# Reading a minibinder interface on a PilZ domain protein

A tryptophan, wedged in sequence between a glutamate and an arginine, marks the loop at the center of this site. The loop and its flanking strands belong to a PilZ domain-containing protein from Myxococcia, and the binder is a helical miniprotein of 76 residues.

Target sequence: MQDIRSRKRQRRRYRVTVGPASWFTTDVCSGGFGTELMRVLPVRTVVEGSIHVKGTEVPFAGKVAWARPGEWRLNLRGRMGVHFTRIAPELAQLLDAGGDMSRAV

Starting design: QSRLAELSPAKRRAIRDAMIRAIQESPISESKRQRWVSRLRADESQVPSVYRELLADDDGVAANERFLAGAKKVLQ

Co-folded model of the target and the binder:
Amino acid sequence: MQDIRSRKRQRRRYRVTVGPASWFTTDVCSGGFGTELMRVLPVRTVVEGSIHVKGTEVPFAGKVAWARPGEWRLNLRGRMGVHFTRIAPELAQLLDAGGDMSRAV
Amino acid sequence: QSRLAELSPAKRRAIRDAMIRAIQESPISESKRQRWVSRLRADESQVPSVYRELLADDDGVAANERFLAGAKKVLQ
Repeated sequence: MQDIRSRKRQRRRYRVTVGPASWFTTDVCSGGFGTELMRVLPVRTVVEGSIHVKGTEVPFAGKVAWARPGEWRLNLRGRMGVHFTRIAPELAQLLDAGGDMSRAV
Repeated sequence: QSRLAELSPAKRRAIRDAMIRAIQESPISESKRQRWVSRLRADESQVPSVYRELLADDDGVAANERFLAGAKKVLQ
């Protein structure tokens, strides 16, 4: 039986809200998301916020799994990945199905 | 607007050279290496565009990390 957690990341651009900040994902799956930021957060930083998926704002908690700093003095963005530690069950389902929603039949 | 253009000529060259070294020292296919390095040698202003290509390429990750470390030293 295939482990459902063995899921592929989808290149999807969703808005993520963390406090006053808005981030946009570069890739996403039920396990987490990647993003590009001028200032990335340190690995293990706890992130709490919400992600906008298909008209729904869904809360999440996560932790920075990896980070590649950029260089702001050269206007070069970094990248980081966030691993979800808590998500609503509906978010996990939406993210796993997000790329194929139009073909759910 | 690129902040690279705001640096002194010597610093701009040092930044471009740091990227060349990073690419040459990284496990990248020879064809990708040659294309990126030739662009950087021809035009220092290519640094931001090559940076974005390295960031997007699975083989470019190590080069990107090496570049940023070198660039940080130049900018100190």

All structures and effects described here come from computation, not from experiment. Each variant mutates the binder and is compared with the working design, the best one so far.

## D58E

Problem: What happens when binder loop residue Asp58 gains one methylene?

Solution: Predicted binding is essentially unchanged. Neither Asp58 nor Glu58 holds a steady contact with the target, and the starting design stays.

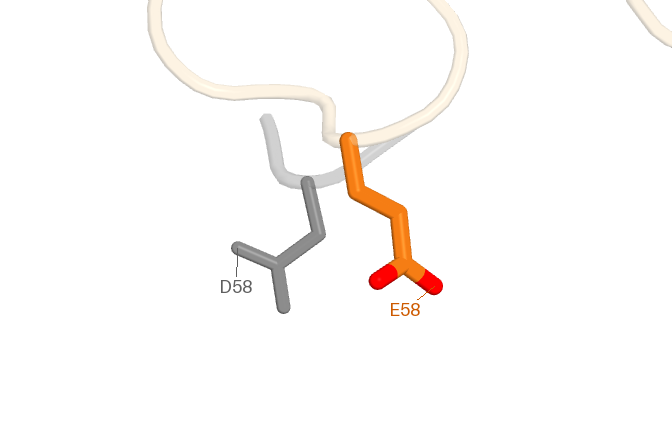
D58E, with the old side chain gray and the new one orange; target residues, blue in close-ups, are too distant to be drawn here. The close-ups each come from a single predicted structure, whose polar contacts are dashed; the discussion ignores those that don't recur across predictions.

## L4Y

Problem: How does tyrosine compare with Leu4 in the binder's N-terminal loop?

Solution: L4Y is predicted to be neutral and is not kept. Both side chains only graze target Leu74, so the ring seems to add little.

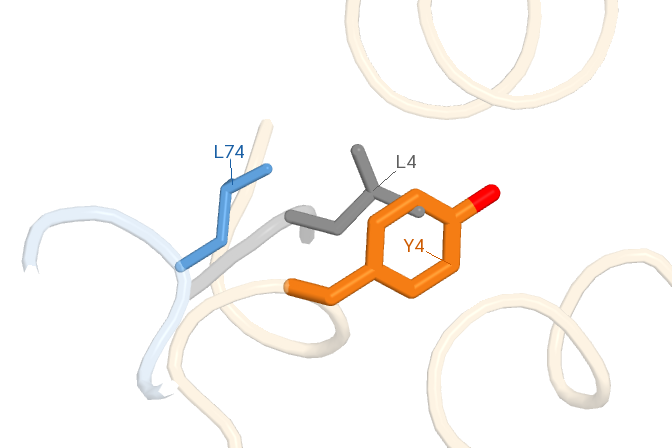
L4Y beside target Leu74.

## L7M/I15T/Y51H/L55K

Problem: What follows from mutating loop residue Leu7, Ile15 in helix 1, and Tyr51 and Leu55 in helix 3?

Solution: This variant is predicted to bind worse and is dropped. It cannot be placed reliably on the target. Before, Ile15, Tyr51 and Leu55 rested on target Leu74, Leu76 and Arg79, respectively. More polar replacements may weaken this packing, but no single mutation can be blamed.

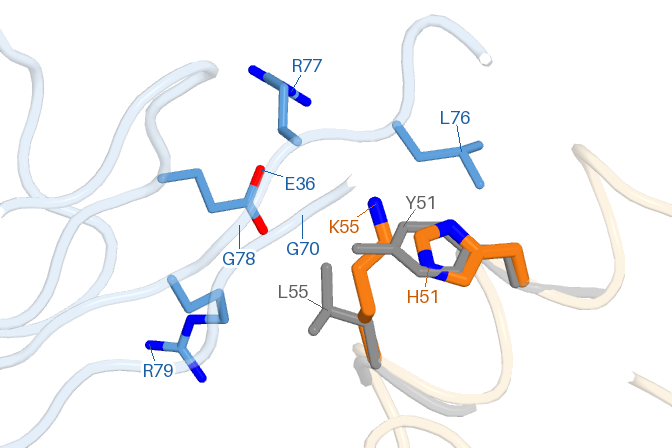
L55K and Y51H laid onto the earlier pose, near target Leu76, Arg77 and Arg79.

## Y51F

Problem: What does removing the hydroxyl from binder Tyr51 do?

Solution: Predicted binding is improved, and Y51F enters the working design. Tyr51 packed against target Leu76 and hydrogen-bonded to the Arg77 backbone. Phe51 gives up that bond but touches both Leu76 and Gly70. Binder Pro48 and Leu68 gain packing on target Leu76 and Pro69, and binder Asp58 forms a salt bridge with target Arg68. The ring may sit better without a hydroxyl to accommodate.

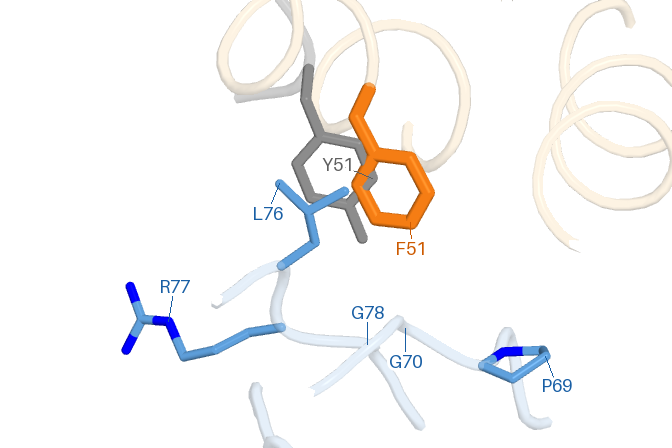
Y51F with target Gly70, Leu76 and Arg77.

## F51L

Problem: How does leucine, also hydrophobic, compare with binder Phe51?

Solution: F51L is predicted to be strongly deleterious, so Phe51 stays. Leucine still meets target Leu76 but misses Gly70. A branched side chain probably fits this space less well than a flat ring.

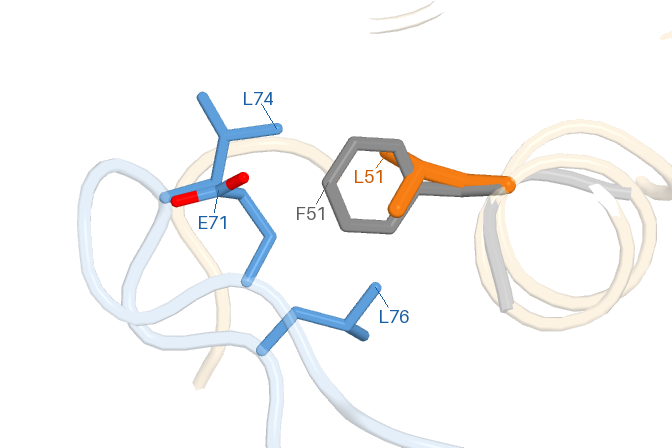
F51L with the old binder laid onto the new pose, near target Leu74 and Leu76.

## S2G/R3Y/L55F/L68H

Problem: What comes of two N-terminal mutations together with rings at binder positions 55 and 68?

Solution: Predicted binding is greatly reduced, and the variant is discarded. Tyr3 and Phe55 keep their predecessors' contacts, while Gly2 loses a faint one. In helix 4, His68 trades packing on target Pro69 for a hydrogen bond to the Gly70 backbone. Salt bridges from binder Arg52 to target Glu36 and from binder Asp58 to target Arg68 vanish, which may outweigh the new bonding.

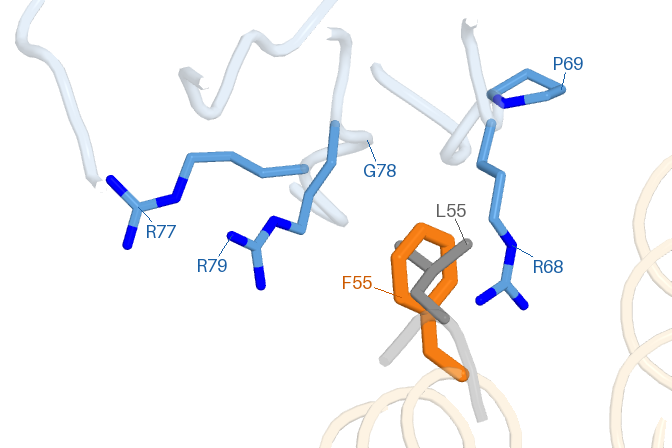
L55F with target Arg68, Gly78 and Arg79.

## N64H/K73E

Problem: In binder helix 4, Asn64 and Lys73 make no lasting target contact. What do histidine and glutamate do there?

Solution: The variant is predicted to bind better and becomes the working design. His64 lies against target Arg68 and Pro69 and hydrogen-bonds to the Pro69 backbone, as suits a ring that is both flat and polar. Glu73 makes no steady contact. His64 is the likelier contributor, though added negative charge could also suit this arginine-rich site.

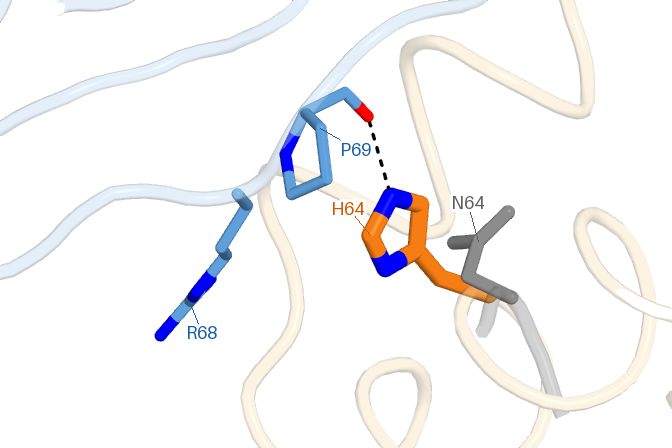
N64H with target Arg68 and Pro69.

## R3E/L55E/F67Y/L75Q

Problem: What is the effect of two glutamates plus more polar residues at binder positions 67 and 75?

Solution: The combination is predicted to be highly deleterious and is rejected. No trustworthy binding mode emerges. Previously, binder Leu55 covered target Arg68, Gly78 and Arg79, Phe67 met Leu76, and Arg3 and Leu75 both touched Arg73 and Leu74. Complementary charge apparently cannot make up for disturbing so much packing.

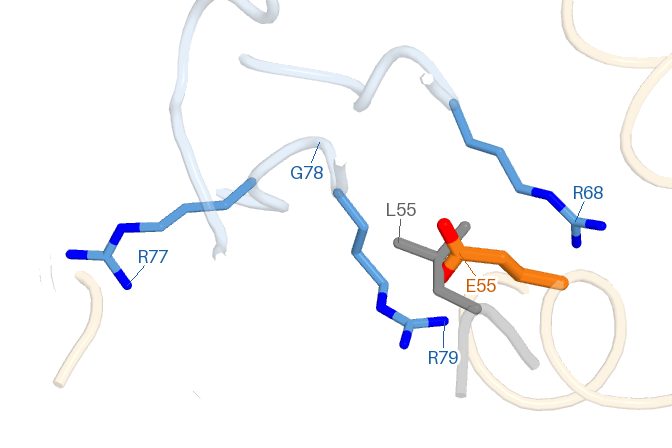
L55E with target Arg68, Gly78 and Arg79.

## H64L/L68Y

Problem: What if binder helix 4 carries leucine at 64 and a ring at 68?

Solution: Predicted binding is sharply reduced, so neither mutation is kept. Leu64 loses all of histidine's contacts, and binder Leu75 leaves target Glu71. Tyr68 packs on target Pro69 and bonds to its backbone, but this does not appear to compensate.

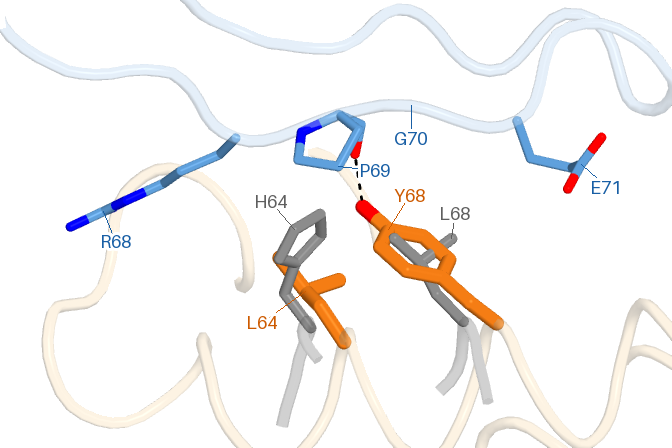
L68Y and H64L with target Arg68, Pro69 and Glu71.

## D43S/F51Y

Problem: How does the binder fare with Ser43 in a loop and tyrosine back at 51?

Solution: It is predicted to bind much worse, and the working design stands. Position 43 has no steady contact either way. Tyr51 regains its bond to the target Arg77 backbone but loses Gly70, and binder Pro48 leaves target Leu76. This mirrors Y51F, making the hydroxyl the likely cause.

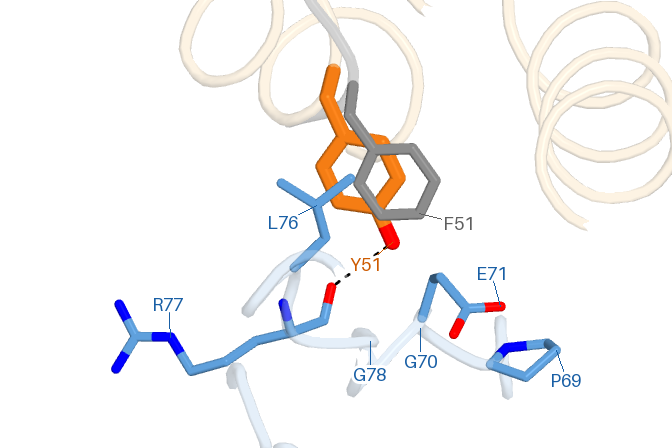
F51Y with target Gly70, Leu76 and Arg77.

## L55V/D58E/G60A/K72D

Problem: What results from valine at binder position 55, two loop mutations and a charge reversal in helix 4?

Solution: Predicted binding is improved, and all four are carried forward. Binder Lys72 only brushed target Arg73, a like charge, whereas Asp72 forms a salt bridge with it. Val55 keeps leucine's contacts, and neighboring Ala56 now reaches target Arg79. Glu58 lacks the earlier salt bridge to target Arg68, and Ala60 makes no steady contact. The new charge pair and the smaller side chain are plausible contributors, but neither is isolated.

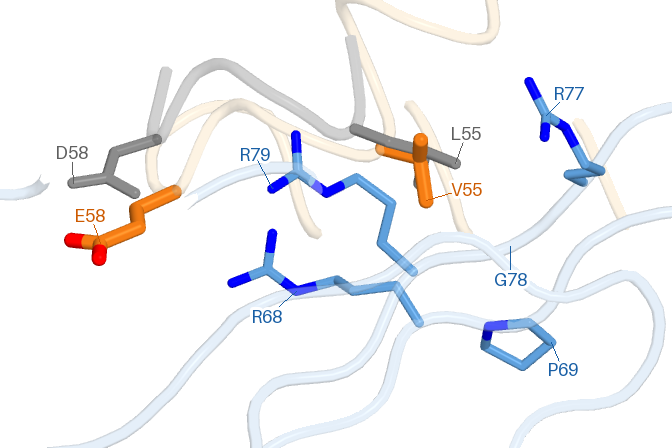
L55V and D58E with target Arg68, Gly78 and Arg79.

## R52E/V55T/D57A/L68E

Problem: What happens with glutamates at binder positions 52 and 68, threonine at 55 and alanine at 57?

Solution: The variant is predicted to bind far worse and is set aside. The binder shifts position. Glu52 cannot pair with target Glu36 as arginine did, and binder Glu68 leaves target Pro69. Thr55 hydrogen-bonds to target Arg68 but loses valine's packing, while Ala57 drops a faint contact. Binder His64, Phe67 and Leu75 each lose a packing partner, so the damage is widespread.

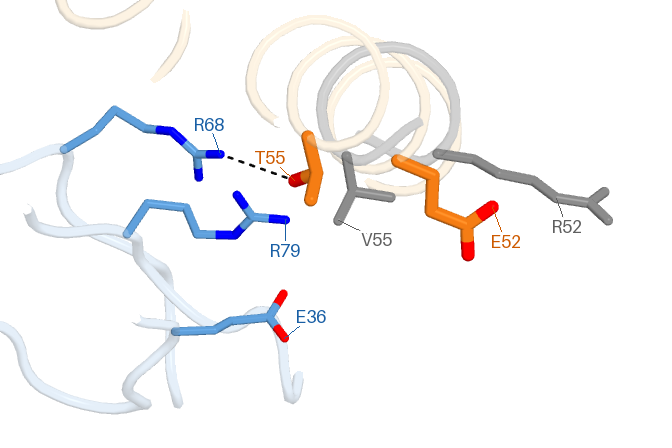
V55T and R52E with the old binder laid onto the new pose, near target Glu36, Arg68 and Arg79.

## Q1M/L4I/I15V/F51H

Problem: What do three mutations early in the binder and histidine at 51 produce?

Solution: Predicted binding is about the same, so the working design is retained. Ile4 gains packing on target Leu74 as Val15 loosens from it, and Met1 grazes target Asn75. His51 keeps target Leu76 but not Gly70, and binder His64 stops packing on target Pro69. Ring shape may therefore matter more at 51 than the Gly70 contact, although the other mutations could mask a cost.

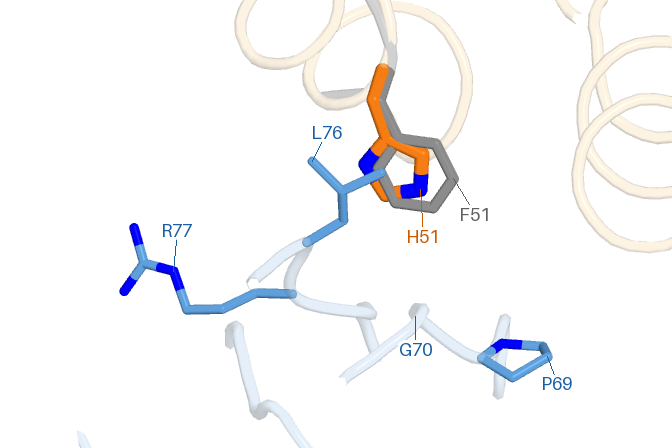
F51H with target Gly70 and Leu76.

## V55L/H64N

Problem: What if binder positions 55 and 64 return to their starting residues?

Solution: The pair is predicted to be strongly deleterious and is not adopted. Asn64 merely skims target Pro69, without histidine's packing or hydrogen bond. Leu55 matches valine's contacts, but binder Ala56 loses target Arg79, perhaps held away by its bulkier neighbor. Either reversion could contribute.

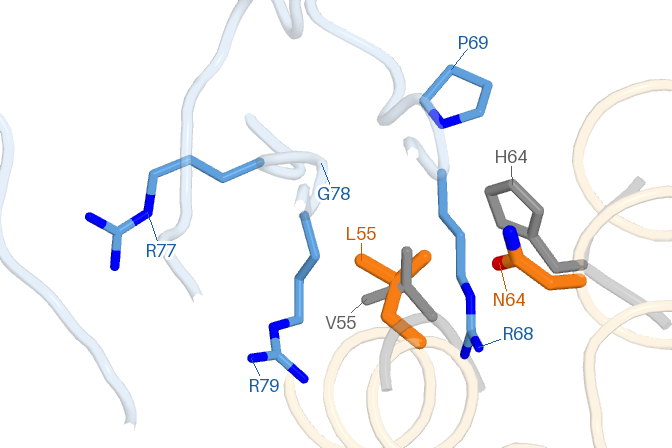
V55L and H64N with target Arg68, Pro69 and Arg79.

## F51I/R52E/E58R/L68P

Problem: How does the binder respond to Ile51, two charge reversals and a proline in helix 4?

Solution: Predicted binding is greatly reduced, and the variant is abandoned. Its position on the target is uncertain, so explanations are tentative. Ile51 removes the ring against target Leu76, Glu52 may repel target Glu36, Arg58 may repel target Arg68, and proline can distort a helix.

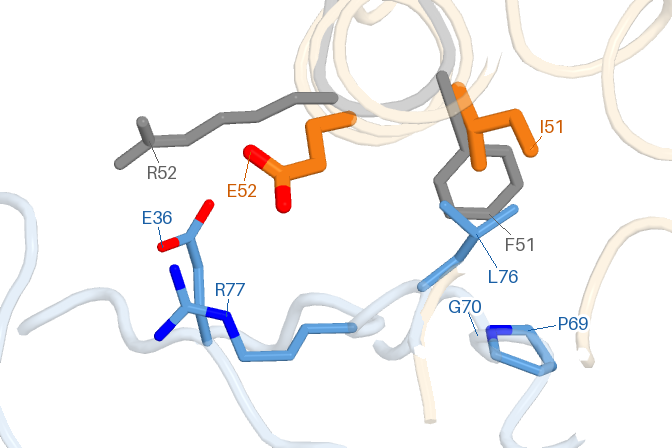
F51I and R52E laid onto the earlier pose, near target Glu36, Gly70 and Leu76.

## R52N/A71T

Problem: What follows from uncharged Asn52 in binder helix 3 and Thr71 in helix 4?

Solution: This variant is predicted to bind worse and is not kept. Thr71 packs on target Leu74, which alanine only grazed. Asn52 avoids arginine's closeness to target Arg77 but forfeits the Glu36 salt bridge, a likely cost. Binder Ala56 and Leu75 also lose contacts, and binder Asp72 nears the like-charged target Glu71.

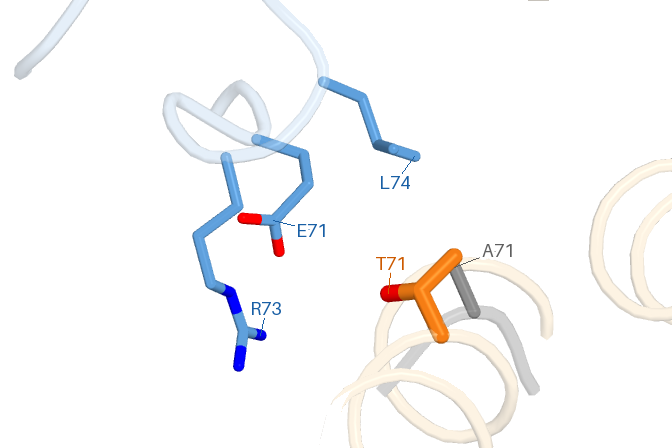
A71T with target Glu71, Arg73 and Leu74.

## F51I

Problem: What does isoleucine alone do at binder position 51?

Solution: F51I is predicted to be strongly deleterious, and Phe51 remains. Like leucine, isoleucine touches target Leu76 but not Gly70, and binder Ala56 also leaves target Arg79. Hydrophobicity without a ring again seems insufficient.

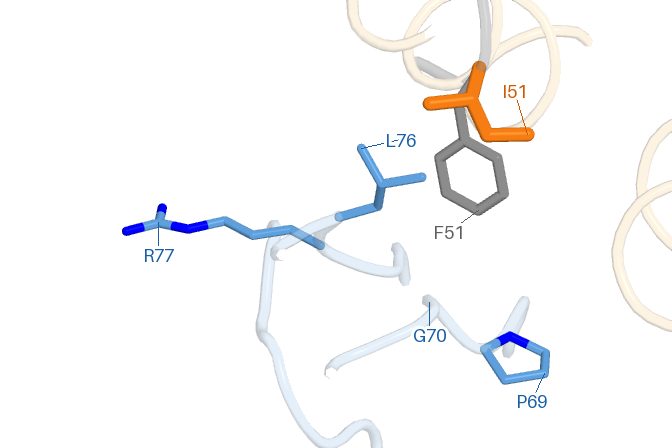
F51I with target Gly70 and Leu76.

## What this target wants from a binder

The best design carries Y51F/L55V/D58E/G60A/N64H/K72D/K73E. It is predicted to bind far better than the start, with a confidently modelled interface.

Final design: QSRLAELSPAKRRAIRDAMIRAIQESPISESKRQRWVSRLRADESQVPSVFRELVADEDAVAAHERFLAGADEVLQ

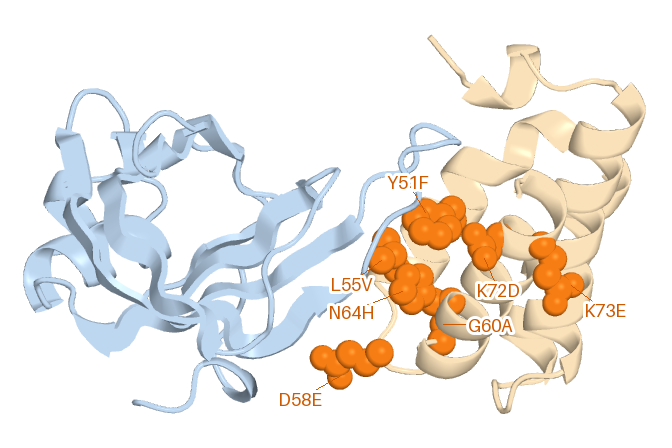
The final complex, with the target pale blue, the binder pale orange and side chains that differ from the start as orange spheres.

The predictions favor a flat ring without a hydroxyl at binder position 51, facing target Leu76 along with binder Pro48 and Phe67. Phenylalanine has the clearest support, and histidine may be tolerated.

The remaining preferences rest on combined mutations and are less certain. Position 64 appears to suit histidine, which both packs on target Pro69 and bonds to its backbone. A compact nonpolar residue at 55 covers target Arg68, Gly78 and Arg79. Binder Leu68 supplies nonpolar packing on target Pro69, as Ile15 and Leu75 do on target Leu74. Charges are favored where they have partners: binder Arg52 with target Glu36, and binder Asp72 with target Arg73.

The predictions disfavor leucine, isoleucine or tyrosine at 51, and variants that remove His64 or Arg52 or put polar side chains at 55 or 68. At this site, an added hydrogen bond does not appear to repay lost packing.